Side-chain changes in a nanobody designed against TorD

The target was the cytoplasmic chaperone TorD from Gammaproteobacteria.

Target sequence: MTREEALNTAVKIVGGQTALANALSVKTGRGIRQQHIWNWLNRDGGLPAAYAPLVQSLCEEYGGSISCHDLCPEFYPMGASEPVSAN

Starting nanobody, numbered sequentially along the chain: QVQLVESGGGLVQAGGSLRLSCAASGATVSTWNMTWFRQAPGKEREFVAAVYAKGGRTTYLPSVKGRFTISRDNAKNTVYLQMSSLKPEDTAVYYCGGNDASYYDSGSGEFYWGQGTQVTVSS

Predicted structure:
């Protein structure tokens, strides 16, 4: 599963790109819009690592499952909830 | 111009209760996502509770779930946070926030914040 496929899975679990943007905005207090989600999927190569734990938690709220490792494997080894530093 | 004004903070003993209010103008609490955050000294703001515009679904920080209840009164354009079983670790400045939940058609996508109200829980 690629990073982009994992993010798109999270989008489906939450109910669409606009729904994910709203959920992220609510949880962070930042104005996150659907265009940010689209750019992550199509231009930026996936979800920024800082959002991975929140997206995992949101998917769990919606009855789905996607891990930080699925979303950002370079920063979250399998089963990790804490990021690793790249050297 | 969006204004969110919090009130109801104060000093309370551990185990006590408070109700915070957030009076909104320029925002419509019935069609907006409305959120409470808090910030303790030396820490970043953290999410506490939200009520989503669609369906009125609520979500809570796990450590407050079962103790705190978010609600809204659309007629008064006001959001509440009922806090019960308060603990010293709940001490913080509590902020009301929100954004327009519209599907692409209503505005800037900005998230708005109030000025905050202090809650202090003594043991």
């Amino acid at each position: 599963m690629t990073r982009e496929e994992a993010l798109n899975t999270a989008v489906k679990i939450v109910g669409g790109q606009t729904a994910l943007a709203n959920a992220l905005s609510v949880k962070t207090g930042r104005g996150i819009r659907q265009q940010h989600i689209w750019n992550w999927l199509n231009r930026d190569g996936g979800l920024p690592a800082a959002y991975a734990p929140l997206v995992q938690s949101l998917c769990e709220e919606y009855g789905g499952s996607i891990s930080c490792h699925d979303l950002c494997p370079e920063f979250y080894p399998m089963g990790a909830s804490e990021p690793v530093s790249a050297n | 111009q969006v204004q969110l004004v919090e009130s109801g903070g104060g000093l309370v003993q551990a185990g006590g209760s408070l109700r915070l209010s957030c009076a909104a103008s320029g925002a419509t609490v019935s069609t907006w996502n409305m959120t409470w955050f808090r910030q303790a000294p030396g820490k970043e703001r953290e999410f506490v509770a939200a009520v989503y515009a669609k369906g009125g679904r609520t979500t809570y920080l796990p450590s407050v779930k079962g103790r705190f209840t978010i609600s809204r009164d659309n007629a008064k354009n006001t959001v509440y946070l009922q806090m019960s079983s308060l603990k010293p670790e709940d001490t913080a400045v509590y902020y009301c926030g929100g954004n327009d939940a519209s599907y692409y058609d209503s505005g800037s996508g900005e998230f708005y914040w109030g000025q905050g109200t202090q809650v202090t829980v003594s043991s």

Every structure and binding outcome here was computed, and none was measured.

The first step changed Arg57 to Ile in the binder's CDR2, which was predicted to hinder binding severely. Arg57 had hydrogen-bonded to target Tyr62 and rested against it, whereas the variant could not be placed reliably on the target. Isoleucine is short, branched and nonpolar, so it probably lacked the reach or the charge that suited this aromatic ring.

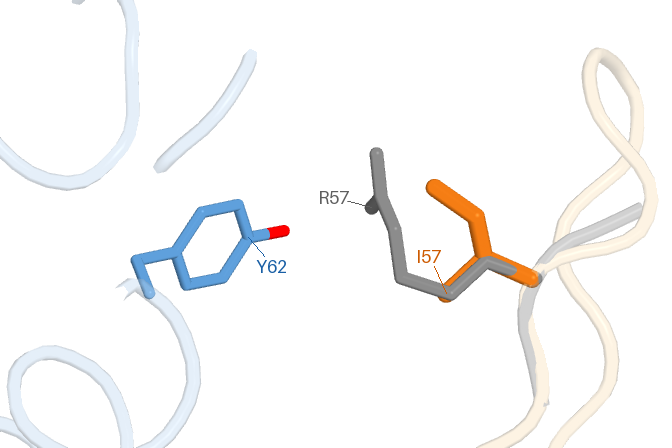
Arg57 to Ile is overlaid on the earlier pose near target Tyr62, with the old side chain gray, the new one orange and target residues blue. Dashes in these pictures mark polar contacts in a single prediction; the text counts only contacts that most of the models share.

Against the running best, still the starting design, the Tyr52 to Arg variant lost heavily on predicted affinity. Tyr52, also in CDR2, had covered target Ala23 and Val26, and no convincing complex emerged with arginine. A charged group was probably a poor match for this nonpolar stretch of helix.

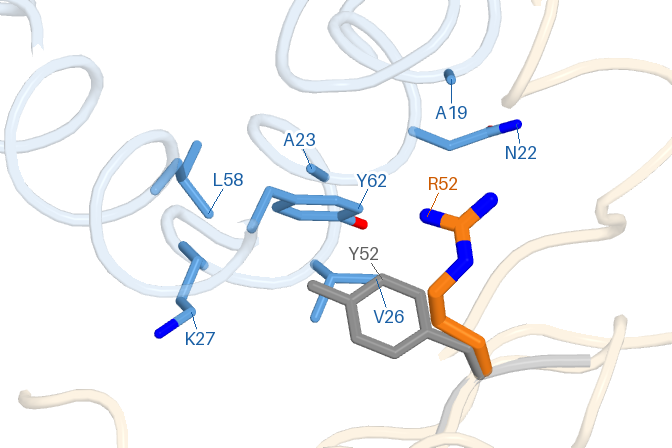
Tyr52 to Arg is overlaid on the earlier pose among target Ala19, Asn22, Ala23, Val26, Lys27, Leu58 and Tyr62.

With Asn99 to Leu in CDR3, modelled binding came out far weaker than for the running best. Asn99 had only grazed target Ser25, and the variant's placement was uncertain. So slight a contact did not explain so large a loss.

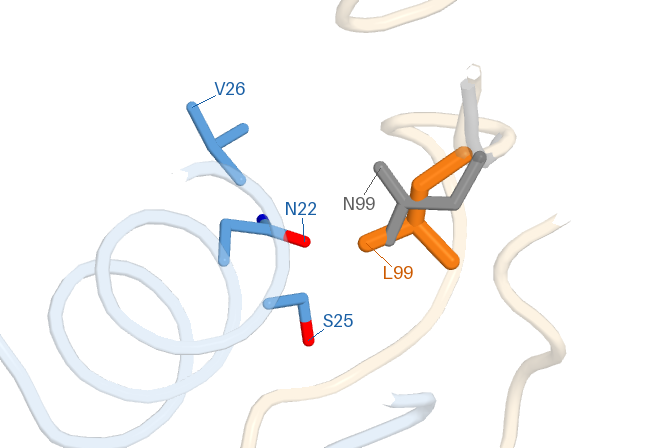
Asn99 to Leu is overlaid on the earlier pose near target Asn22, Ser25 and Val26.

For this binder, Thr59 to Leu in CDR2 together with Gly109 to Tyr in CDR3 hindered predicted binding. Thr59 had hydrogen-bonded to target Lys27 and Glu61, while Gly109 had brushed target Gly31 and Arg33. The variant had no dependable pose. Either the missing threonine hydroxyl or the added bulk in the loop could have been responsible.

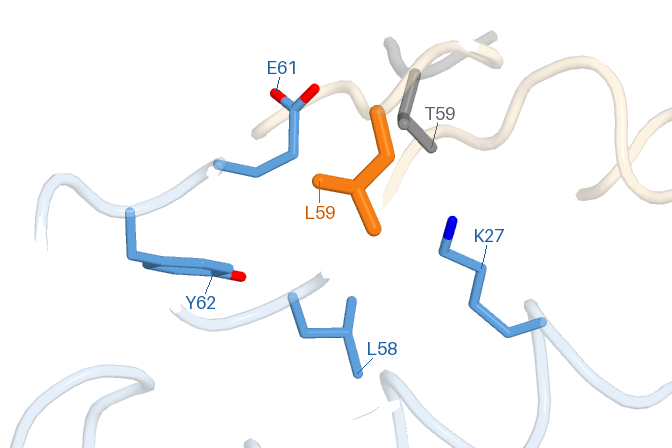
Thr59 to Leu is shown with target Lys27, Leu58, Glu61 and Tyr62.

The variant combining Gly109 to Phe and Phe111 to Leu, both in CDR3, lost badly to the running best on computed affinity. Phe111 had lain against target Gly29 and Arg30, and the new complex was too uncertain to read. Glycine exposes backbone that a flat ring can cover well, so leucine may have fitted less snugly, although the new ring at 109 was also a suspect.

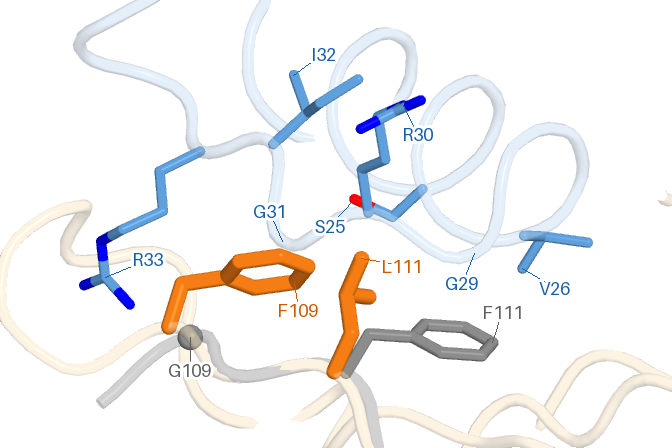
Gly109 to Phe and Phe111 to Leu are overlaid on the earlier pose beside the target loop from Gly29 to Arg33.

With Arg57 to Lys, predicted binding came out stronger, and this variant became the running best. Lysine gave up the hydrogen bond to target Tyr62 but still leaned on that residue. The bond therefore seemed dispensable. Alongside the isoleucine result, this suggested that a long, positively charged side chain mattered more, though the contacts did not show why lysine beat arginine.

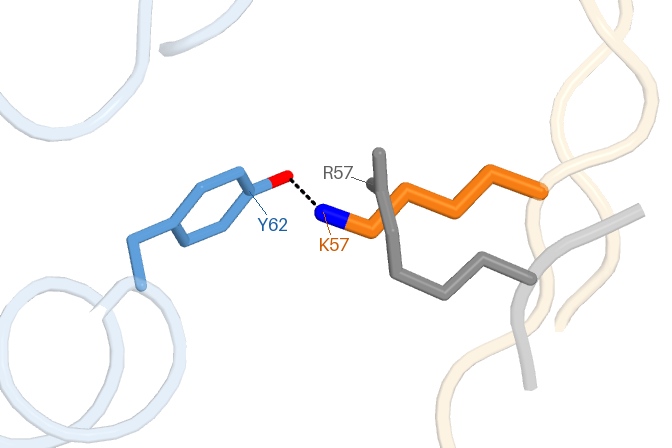
Arg57 to Lys is shown beside target Tyr62.

For the Lys57 binder, Tyr52 to Phe with Thr59 to Ile hindered modelled binding. Phenylalanine kept tyrosine's contacts with target Asn22, Ala23 and Val26. Ile59 touched target Lys27 but lost the hydrogen bonds to it and to Glu61. Those bonds were the likelier cost, in line with the earlier leucine variant, although Thr59 was never changed alone.

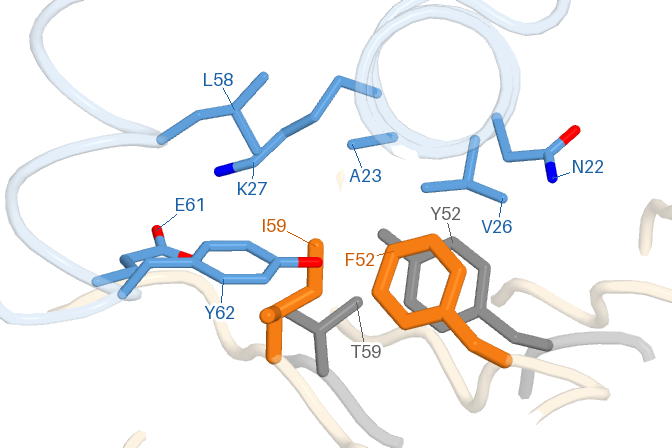
Tyr52 to Phe and Thr59 to Ile are shown with target Asn22, Ala23, Val26, Lys27 and Glu61.

Against the running best, the variant with Lys57 to Phe and Tyr103 to Phe lost greatly on predicted affinity. Phe57 scarcely reached target Tyr62, and CDR3 position 103 had no consistent partner before or after. The binder shifted, breaking the hydrogen bond from its Asn33 to target Asn22 and lifting its Phe47 and Ala50 off target Val26. A ring seemed a poor substitute for lysine, though the second change could have contributed.

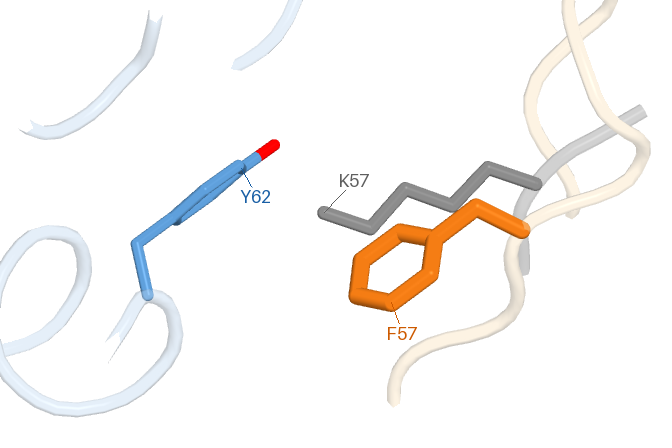
Lys57 to Phe is shown beside target Tyr62.

With Asn33 to Asp in CDR1 and Tyr104 to Ile in CDR3, computed binding came out weaker than for the running best. Asn33 had bonded to target Asn22 and touched Val26, while Tyr104 had skimmed target Arg33 and Gln34. The variant sat differently, with Asp33 in a salt bridge to target Arg30 and Ile104 against target Arg30, Trp40 and Tyr51. These attractive-looking contacts apparently did not repay the loss of the original arrangement.

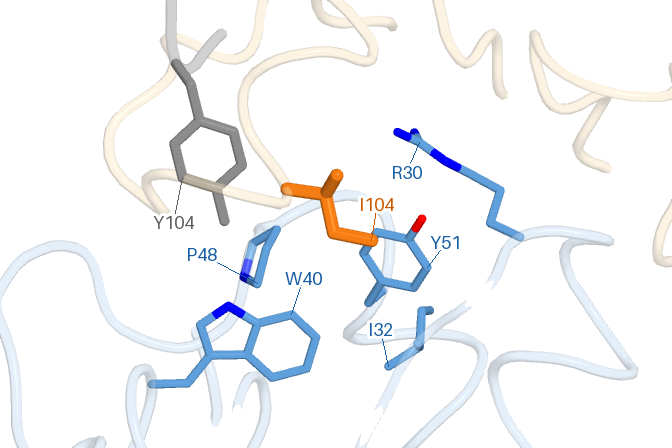
Tyr104 to Ile is shown near target Arg30, Ile32, Trp40, Pro48 and Tyr51, with the old binder overlaid on the new pose.

The next step paired Asn99 to Ile with Tyr104 to Thr, which helped predicted binding, and both joined Lys57 in the running best. Ile99 lightly touched target Gly31 as well as Ser25. Where tyrosine had made only glancing contacts, Thr104 hydrogen-bonded to target Asn22 and paired its backbone with that of Gln34. Binder Thr59 also settled against target Lys27. The smaller residue at 104 may have let the main chains meet, but neither change was tested separately.

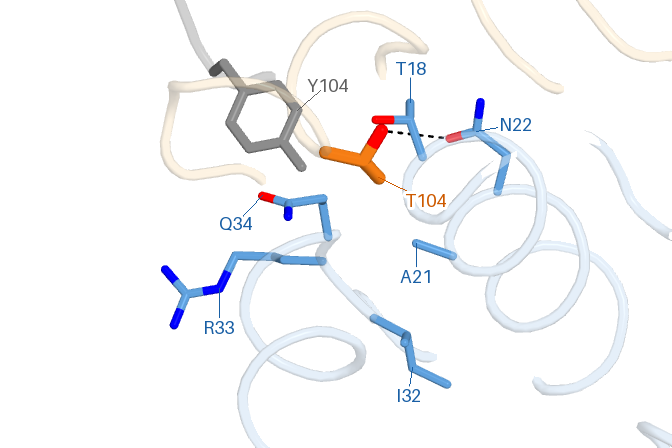
Tyr104 to Thr is shown near target Asn22, Arg33 and Gln34, with the old binder overlaid on the new pose.

Against this running best, the Tyr52 to Trp variant lost heavily on modelled affinity. Tryptophan retained target Ala23 and Val26 but no longer met Asn22. The pose moved, and binder Thr59 lost its hydrogen bond to target Lys27. The double ring was probably too bulky to fit without disturbing nearby contacts.

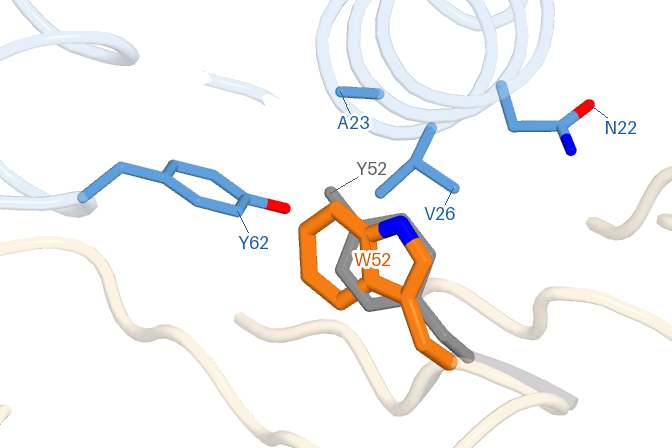
Tyr52 to Trp is shown with target Asn22, Ala23, Val26 and Tyr62.

With Tyr103 to His and Phe111 to Asp, predicted binding came out far weaker than for the running best. Tyr103 had by then come to rest on target Arg33 and bond to its backbone, while Phe111 covered target Gly29 and Arg30. No trustworthy pose remained. Burying a carboxylate in place of a ring would probably be costly, and histidine may also have fallen short of tyrosine's partner.

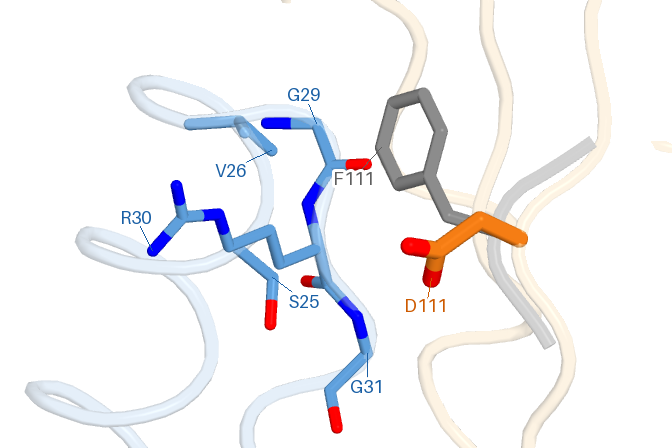
Phe111 to Asp is overlaid on the earlier pose near target Ser25, Val26, Gly29, Arg30 and Gly31.

For this binder, Lys57 to Glu hindered computed binding severely. Lysine had lain along target Tyr62, and the glutamate variant could not be positioned with confidence. An aromatic face attracts cations rather than anions, a plausible reason why lysine and arginine fared better here than isoleucine, phenylalanine or glutamate.

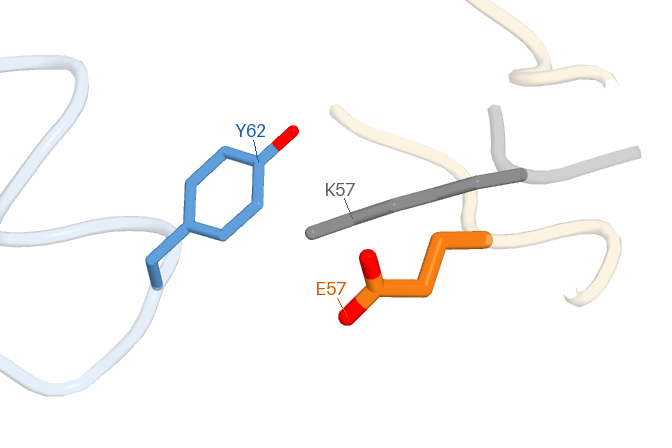
Lys57 to Glu is shown beside target Tyr62.

The variant with Tyr52 to Ile and Glu110 to Gly won on predicted affinity and became the running best. Ile52 kept contact with target Asn22 and Val26 but let go of Ala23. CDR3 position 110 had no lasting target contact in either form. Elsewhere, binder Asn33 closed onto target Asn22, and target Arg33 gained packing from binder Ile99 and a hydrogen bond from the backbone of binder Asp100. A compact side chain at 52, a more flexible loop, or both may have allowed the closer fit.

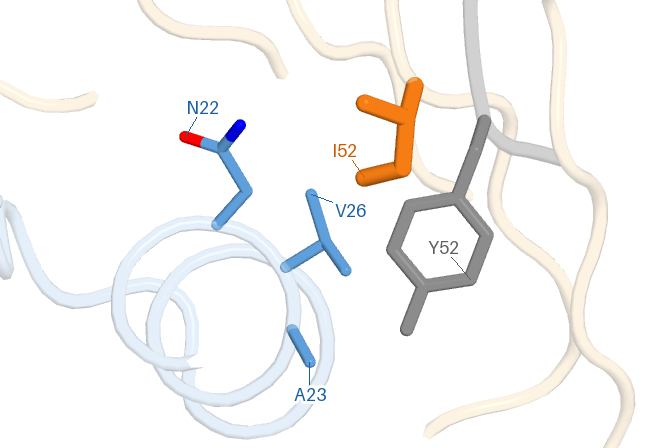
Tyr52 to Ile is shown with target Asn22, Ala23 and Val26.

With Asp100 to Glu and Ser106 to Gly in CDR3, modelled binding came out much weaker than for the running best. Glu100 preserved the backbone bond to target Arg33. Ser106 had touched target Gln35 and His36 and bonded to Gln35 through its backbone, and glycine kept none of this. Binder Tyr103 also lost its bond to target Arg33, and binder Thr104 lost its packing with target Gln34 and its backbone pairing with Gln35. This suggested, without isolating it, that serine had helped hold the loop in shape.

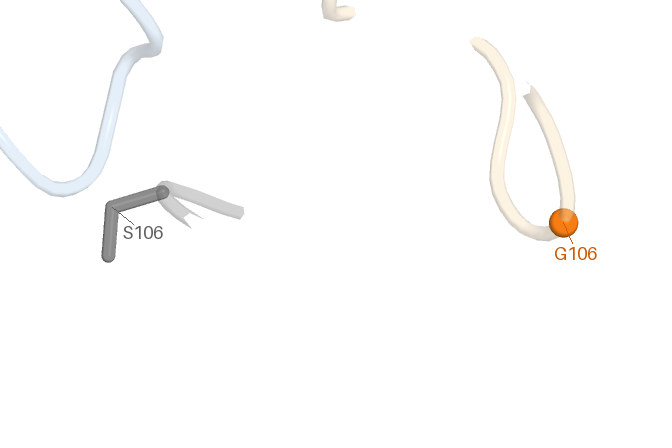
Ser106 to Gly is shown with the old binder overlaid on the new pose.

Changing Asp105 to Leu and Ser108 to Gly, again in CDR3, greatly hindered predicted binding. Asp105 had only brushed target Arg33 and Gln35, while the Ser108 backbone had bonded to Arg33. The variant gave no reliable complex. Glycine can make the same backbone bond, so a loosened loop or the loss of aspartate's charge seemed a more plausible cause than a missing bonding group.

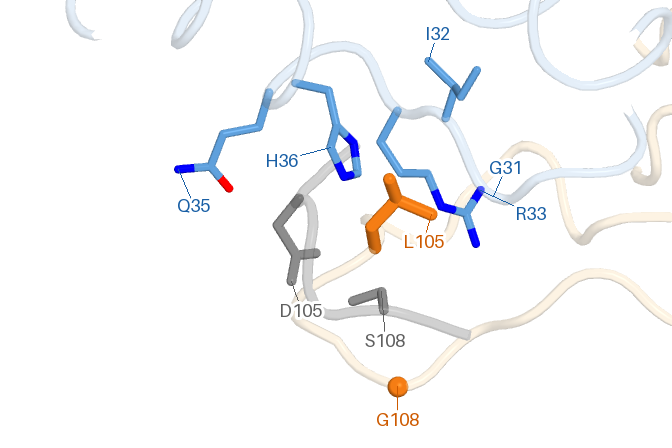
Asp105 to Leu and Ser108 to Gly are overlaid on the earlier pose near target Gly31, Ile32, Arg33, Gln35 and His36.

The best design overall carried Tyr52 to Ile, Arg57 to Lys, Asn99 to Ile, Tyr104 to Thr and Glu110 to Gly. It was predicted to bind far better than the start, with a confidently modelled interface.

Final sequence: QVQLVESGGGLVQAGGSLRLSCAASGATVSTWNMTWFRQAPGKEREFVAAVIAKGGKTTYLPSVKGRFTISRDNAKNTVYLQMSSLKPEDTAVYYCGGIDASYTDSGSGGFYWGQGTQVTVSS

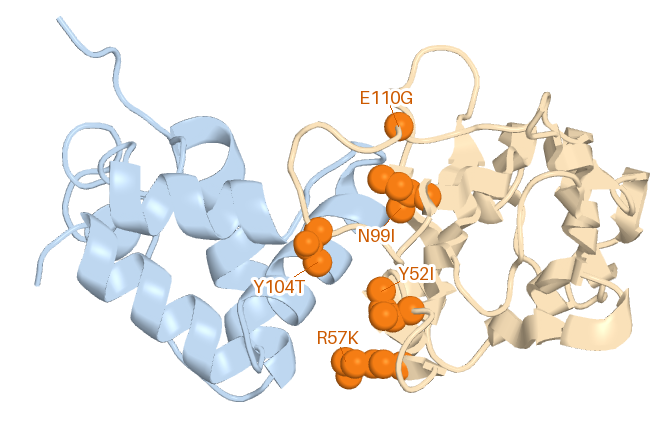
The final complex is shown with the target pale blue, the binder pale orange and the side chains that differ from the start as orange spheres.

The predictions favored a binder that surrounded target Val26 with its Asn33, Thr35, Phe47, Ala50 and an uncharged residue of moderate size at 52, and that covered target Gly29 with the rings of its Phe37, Phe111 and Trp113. They preferred a positive side chain at binder position 57, best of all lysine, against target Tyr62, and threonine at 59 to bond with target Lys27 and Glu61. In CDR3, they favored a loop with Ile99, Thr104, Gly110 and serines at 106 and 108, its backbone hydrogen-bonding along target Arg33 to Gln35. They argued against arginine or tryptophan at binder position 52, losing the positive charge at 57, and leucine at 99. On the less certain evidence of paired changes, they also discouraged nonpolar residues at 59, aspartate at 33, rings at 109, replacing Phe111, and turning either of those serines into glycine.